Q: What is the target?

A: It is a bacterial protein annotated as containing a NifU N-terminal domain, a family associated with iron-sulfur cluster assembly. The binder is a nanobody.

Q: Here are the starting sequences, numbered sequentially along each chain rather than by an antibody scheme.

Target: MNLEKSKKRIAKRVKMSRQGYPEITIEYFGKAAGCADGVSVKFCLEEGAEIQEQRFSSVIDAREDEAIQSAMVKIIERSEAMSVVQIEGVTAVG

Nanobody: QVQLVESGGGLVQTGDSLRLSCAASGRTSNIDLMGWFRQAPGKERELVAAIFLSSGRTYYADFAKGRFTISRDNAKNMLYLRMSSLKPEDTAVYYCAAFEYHLYEGGYTLTEYWGQGTQVTVSS

The two are predicted to dock like this:
């Protein structure tokens, strides 16, 4: 799936997100706000459940990485998540 | 499996242009992304530009936008970096790199291939 199609599918799921579980949380992180070195995808099956986390590192910018965006679409669509929350911006780490 | 050989580096003056070339050989059919990285003495290696081979989509570091152009000749298995308006701060060893993505249920892994690098020196 190309980058733009993947980004649009994720954005649609975030926009159309309902409250509840399962819940997916997407968080980009990096050394600077202008470039995401990676992304964290957290899955929580039900309230109070243990969070399962997947991390993806990018050699460019995770938000512009076709492979990462495509993988996230597959995770979101296979999860049957009720809610998809994206944390805004790039969380500084390091 | 994949060999990358850079060429085209050298000593140039501020404001000059230079074209780097990268010849790829071996089992290149599974490469998903190619790019140029650079490393100046005492600094970490940083991305300059990248191109996704299937889509042709390009990505540029901020310092490269408007000055550098990445391109590929699929028939010759060549990757190029055209650099213009060169500055002393562009002085670095420039590396060609290729990446093969392996998707799995929990994410992906990368197989990375790197060239030996070509020196670019920009004098005042």
């Amino acid at each position: 799936m190309n980058l733009e199609k993947s980004k649009k599918r994720i954005a649609k799921r975030v926009k159309m997100s309902r409250q509840g579980y399962p819940e997916i949380t997407i968080e980009y992180f990096g050394k600077a706000a202008g470039c995401a070195d990676g992304v964290s995808v957290k899955f929580c099956l039900e309230e109070g459940a243990e969070i399962q986390e997947q991390r993806f590192s990018s050699v460019i910018d995770a938000r512009e990485d076709e492979a990462i965006q495509s993988a996230m679409v597959k995770i979101i669509e296979r999860s049957e998540a009720m809610s998809v929350v994206q944390i805004e911006g790039v969380t500084a780490v390091g | 499996q994949v060999q990358l050989v850079e060429s085209g580096g050298g000593l140039v003056q501020t404001g000059d242009s230079l074209r780097l070339s990268c010849a790829a050989s071996g089992r290149t059919s599974n490469i998903d992304l190619m790019g140029w990285f650079r490393q100046a003495p005492g600094k970490e290696r940083e991305l300059v530009a990248a191109i996704f081979l299937s889509s042709g989509r390009t990505y540029y570091a901020d310092f490269a936008k408007g000055r550098f152009t990445i391109s590929r000749d699929n028939a010759k298995n060549m990757l190029y970096l055209r650099m213009s308006s060169l500055k002393p701060e562009d002085t670095a060893v420039y590396y060609c790199a290729a990446f093969e993505y392996h998707l799995y249920e929990g994410g992906y892994t990368l197989t990375e291939y790197w060239g030996q690098g070509t020196q670019v020196t920009v004098s005042s």

Where is the site?

A: It centers on the target's strand Q54 to S58, the following loop with V59, I60 and the acidic D61, E64 and D65, and the helix beginning at E66. All structures and binding outcomes here are computed, not measured.

Q: What does Y59→A do in the nanobody's CDR2?

A: The design ranks lower. Tyrosine lies against the target's I60, D61 and E64, while the alanine variant cannot be placed on the target reliably. Losing the ring's broad surface is the likely cost, and the starting sequence remains the working design.

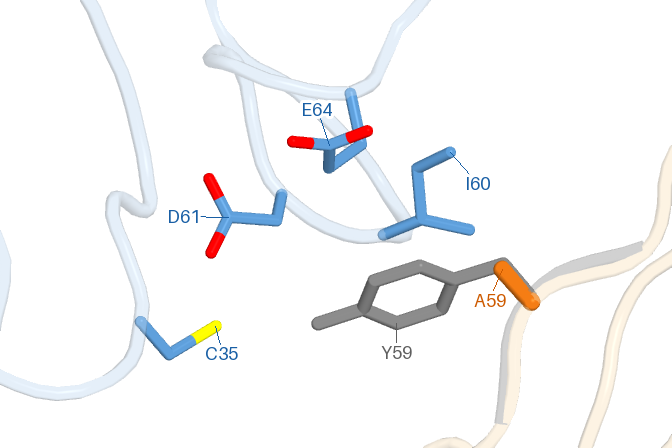
Y59→A overlaid on the earlier pose near the target's C35, I60, D61 and E64, with the old side chain gray, the new one orange and target residues blue. Only one of the repeated predictions is pictured each time, with dashes for its possible hydrogen bonds; the text counts only contacts that most of the models share.

Q: And S54→R, also in CDR2?

A: Predicted affinity is about the same. Neither side chain holds a contact with the target, so the added charge apparently finds no partner. Serine stays.

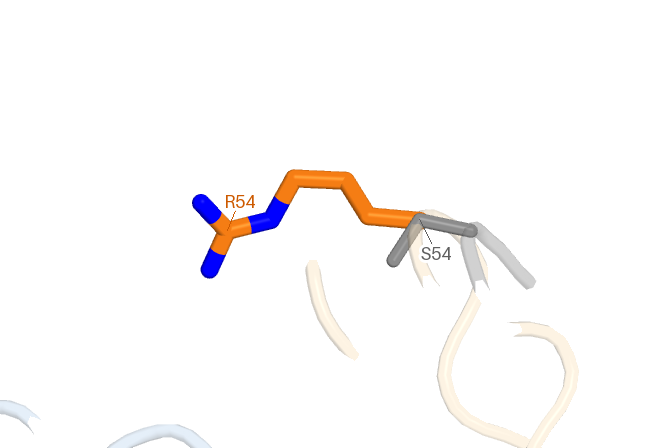
S54→R, with no target residue near enough to draw.

Q: What about L110→R in CDR3?

A: It outperforms in silico and becomes the working design. Leucine only grazes the target's V59. Arginine rests against V59 and hydrogen-bonds to the backbone of the target's S57, so its length and polar tip probably both help.

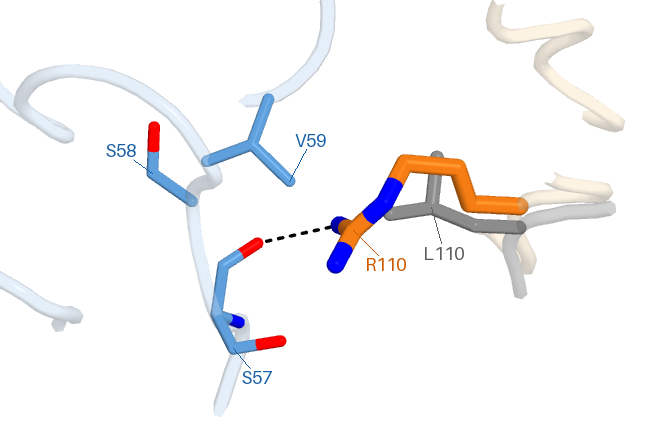
L110→R beside the target's S57, S58 and V59.

Q: How does L33→I in CDR1 fare?

A: The calculation disfavors it, and leucine is kept. A faint contact with the target's V59 gives way to an equally faint one with D65, which explains little. Isoleucine's branching near the backbone might fit the loop less well.

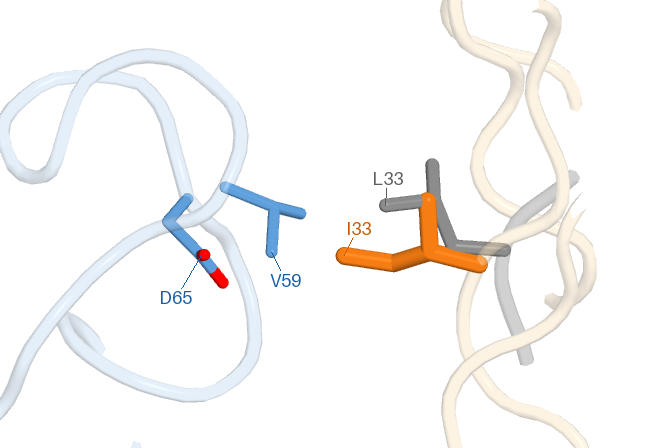
L33→I near the target's V59 and D65.

Q: What happens with F52→H/G106→R/G107→P, spanning CDR2 and CDR3?

A: This is a better predicted binder, and all three mutations carry forward. F52 packs against the target's I60, D65 and E66, whereas histidine concentrates on E66 and hydrogen-bonds to its backbone. The glycines only skim the target around Q54 and F56; R106 still brushes Q54, and P107 has no lasting contact.

Elsewhere, the binder's S55 regains its hydrogen bond to the target's E66, and the binder's Y108 leaves the target's I68. The histidine bond or a stiffer CDR3 could be responsible, but no mutation can be credited alone.

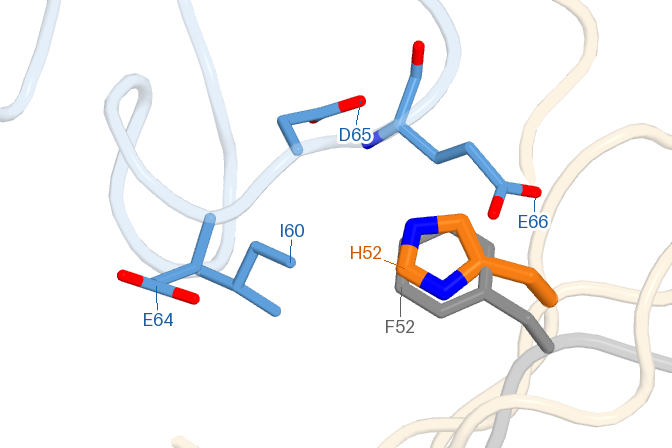
F52→H beside the target's I60, E64, D65 and E66.

Q: What does Y104→E do in CDR3?

A: The ranking holds about level, so tyrosine stays. It packs and hydrogen-bonds with the target's K74, and glutamate, despite its complementary charge, makes no stable contact. Meanwhile the binder's Y108 picks up the target's Q54, and the binder's D32 sits near the like-charged target D65. The K74 contact seems dispensable.

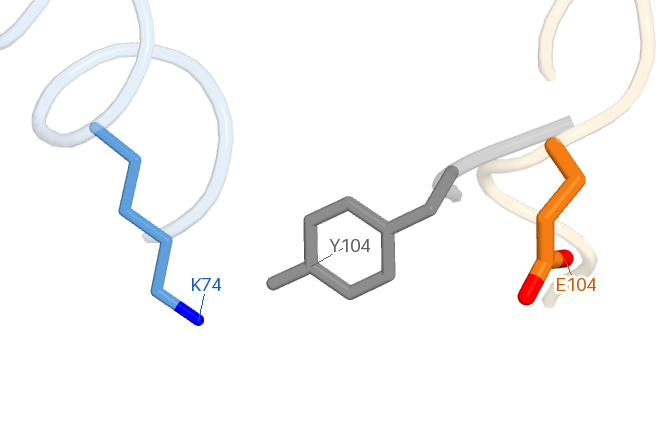
Y104→E near the target's K74.

Q: And Y108→F in the same loop?

A: The calculation shows no real preference, and the mutation is not kept. Phenylalanine loses the hydrogen bond to the target's S57 backbone but still covers F56 and adds Q54, suggesting that the hydroxyl is optional. The binder's D32 again lies near the target's D65.

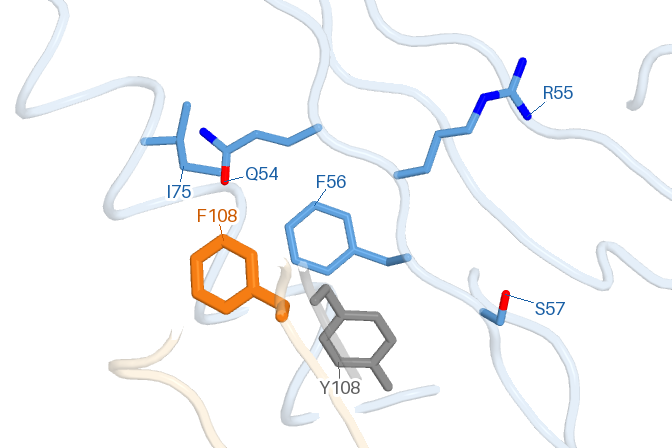
Y108→F among the target's Q54, R55, F56, S57 and I75.

Q: What about D32→H in CDR1?

A: Predicted affinity is higher, making this the working design. Aspartate has no steady partner, and histidine only brushes the target's A67, while the binder's R106 settles against the target's Q54. Removing a negative charge near the acidic loop plausibly matters more than histidine's own contact.

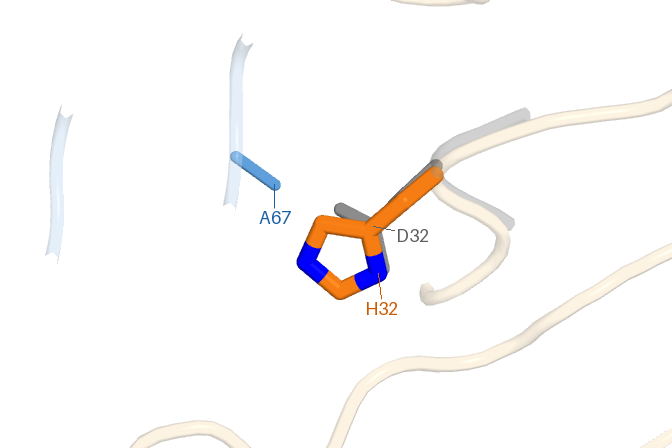
D32→H near the target's A67.

Q: How does H102→D in CDR3 compare?

A: It underperforms in silico and is dropped. Neither residue engages the target consistently. The binder's Y108 loses its bond to the target's S57 backbone, but Y108→F tolerates that loss. Repulsion from the acidic site is possible, though the contacts do not establish it.

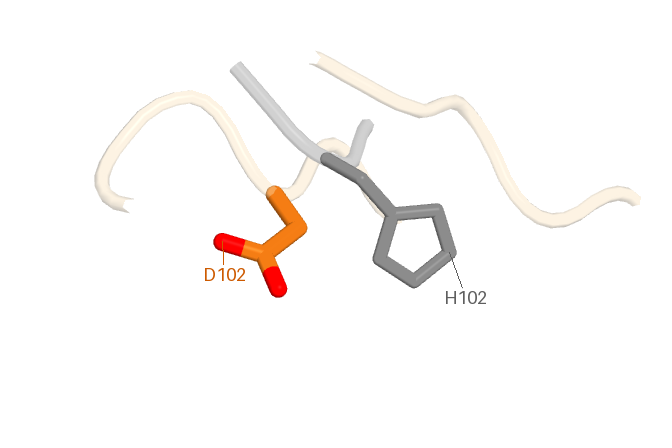
H102→D, with no target residue within drawing range.

Q: What does Y108→Q do?

A: It ranks about equally, and tyrosine is retained. Glutamine gives up the packing and hydrogen bond at the target's S57 but still lies on F56, while the binder's R110 packs against the target's V59. Even the aromatic ring appears optional.

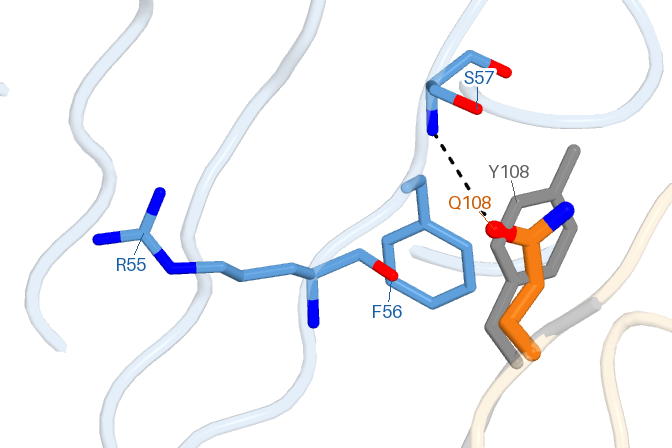
Y108→Q beside the target's R55, F56 and S57.

Q: And R110→F?

A: This is a much poorer predicted binder, so arginine stays. In the working design it hydrogen-bonds to both the backbone and side chain of the target's S57; phenylalanine only packs on V59. The binder's L103, R106 and Y108 also lose contacts along the target's strand. With leucine also ranking lower, the inference is that this position needs polar bonding as well as bulk.

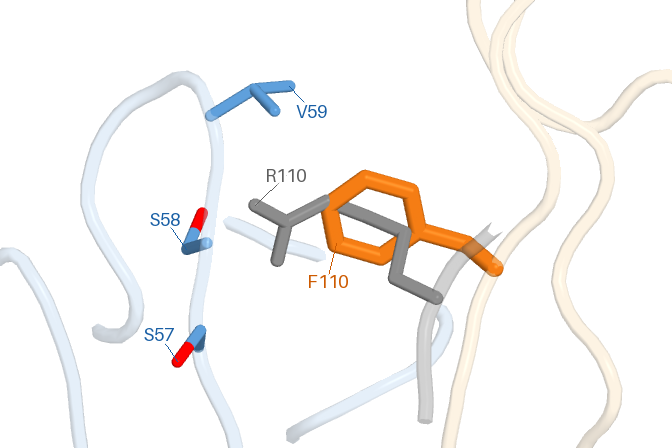
R110→F beside the target's S57, S58 and V59.

Q: What comes of Y59→N/Y101→N/Y104→N?

A: Predicted affinity is far lower, and none is kept. N59 only grazes the target's I60 and E64, where tyrosine packs. Y101 hydrogen-bonds to the target's D65 and covers D65 and A67, but N101 merely skims A67. N104 loses the target's K74. Asparagine is probably too short to replace these rings. The mutations are not separated, although Y104→E suggests position 104 matters least.

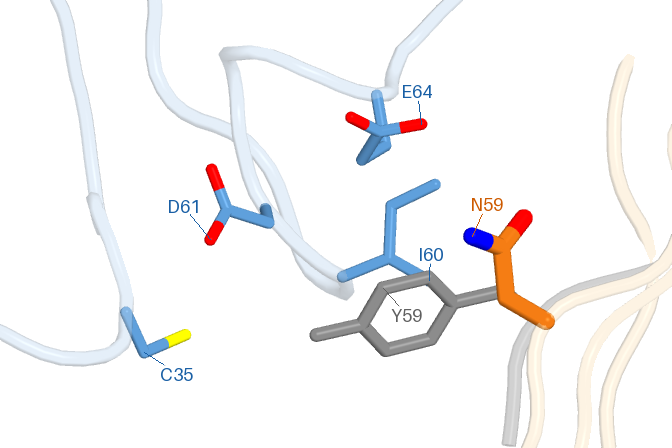
Y59→N near the target's C35, I60, D61 and E64.

Q: What about S55→T in CDR2?

A: The ranking is essentially unchanged, so serine remains. Both hydroxyls bond to the target's E66. Threonine adds packing against the target's N2 and E66 with no evident benefit.

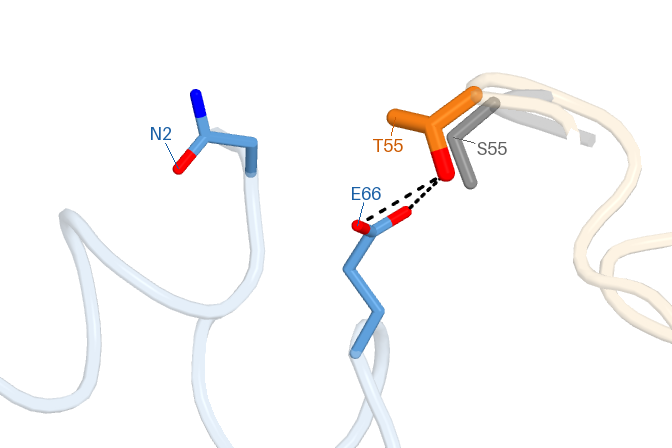
S55→T beside the target's N2 and E66.

Q: And R57→L nearby?

A: It performs comparably in silico and is not adopted. Leucine preserves the packing against the target's L3 but loses arginine's salt bridges to E4 and E64. Those may contribute little, as is common for solvent-exposed charge pairs.

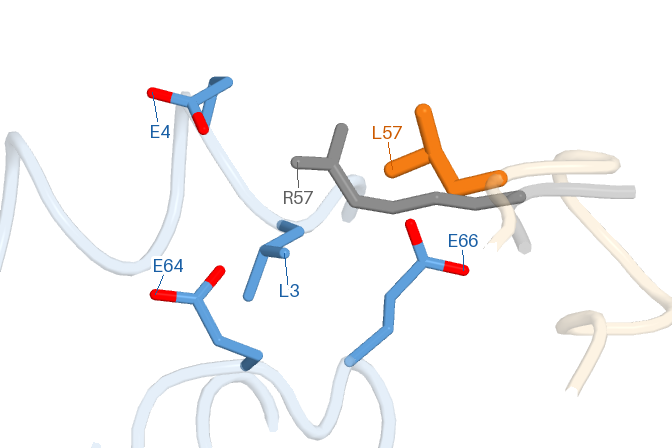
R57→L among the target's L3, E4, E64 and E66.

Q: What does Y101→K do?

A: The calculation strongly disfavors it, and tyrosine stays. Lysine could in principle pair with the target's D65, yet it keeps no contact there or at A67. The binder's L103, R106 and Y108 lose strand contacts too, suggesting that the tyrosine helps seat CDR3.

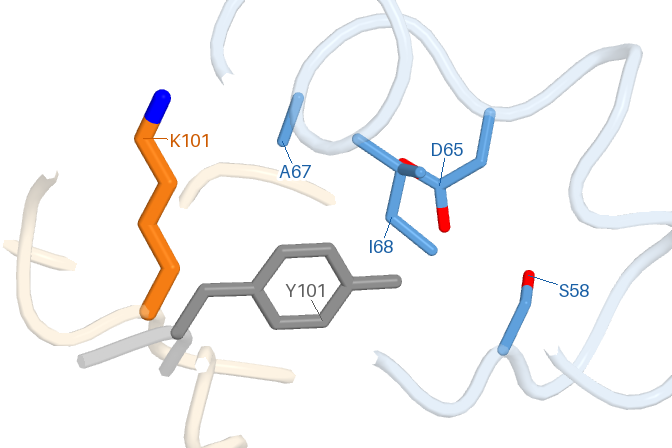
Y101→K near the target's S58, D65, A67 and I68.

Q: How does H52→I/R57→F/Y59→H fare in CDR2?

A: It ranks far lower and is discarded. I52 cannot make histidine's hydrogen bond to the target's E66 backbone, F57 loses the target's L3 and the salt bridges, and H59 retains only the target's I60. The binder's S55 also loses its bond to E66, and the binder's L33 replaces its F37 against the target's V59. CDR2's hold seems broadly disrupted, but the blame cannot be assigned to one mutation.

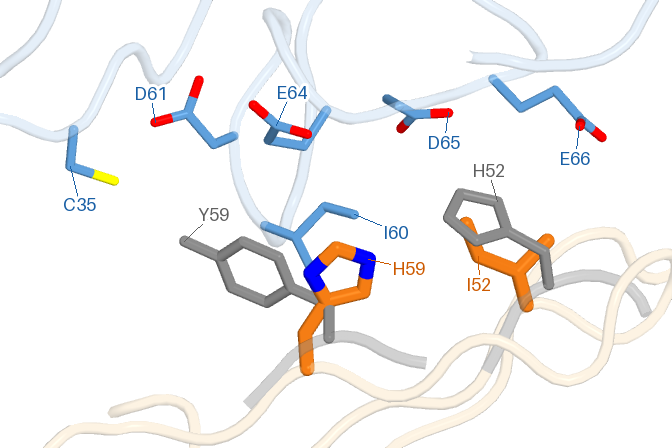
H52→I and Y59→H near the target's C35, I60, D61, E64, D65 and E66.

Q: Which design is best overall?

A: The one carrying D32→H/F52→H/G106→R/G107→P/L110→R. It ranks far higher than the start, with moderate confidence in its predicted interface.

Final nanobody: QVQLVESGGGLVQTGDSLRLSCAASGRTSNIHLMGWFRQAPGKERELVAAIHLSSGRTYYADFAKGRFTISRDNAKNMLYLRMSSLKPEDTAVYYCAAFEYHLYERPYTRTEYWGQGTQVTVSS

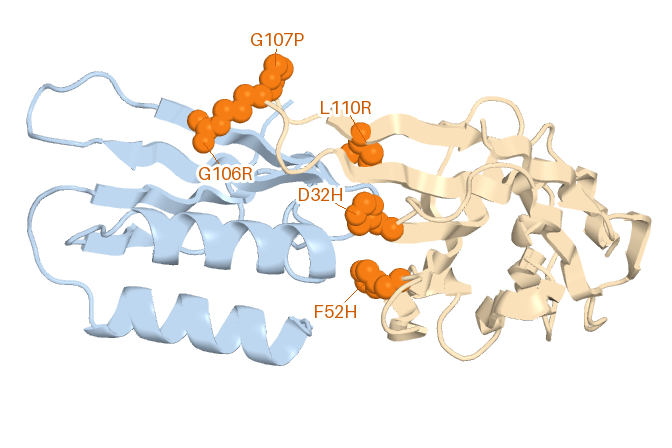
The final complex, with the target pale blue, the binder pale orange and side chains that differ from the start as orange spheres.

Q: What does this target want from a binder?

A: The predictions favor tyrosine at binder position 59, spread over the target's I60, D61 and E64, and at 101, bonding to D65 and covering A67. At 110 they favor arginine, a long donor that reaches the target's S57. H52 and a small hydroxyl at 55 engage the target's E66, though H52 is favored only together with R106 and P107. The binder's F37, L47, F99 and L103 supply hydrophobic packing around the target's V59, I60, F56 and A71, but are never varied.

Binder positions 54, 57, 104 and 108 tolerate the single mutations tried. The predictions argue against aspartate at 32 or 102, isoleucine at 33, hydrophobic residues in place of R110, shrinking Y59, and trading Y101's ring for a positive charge.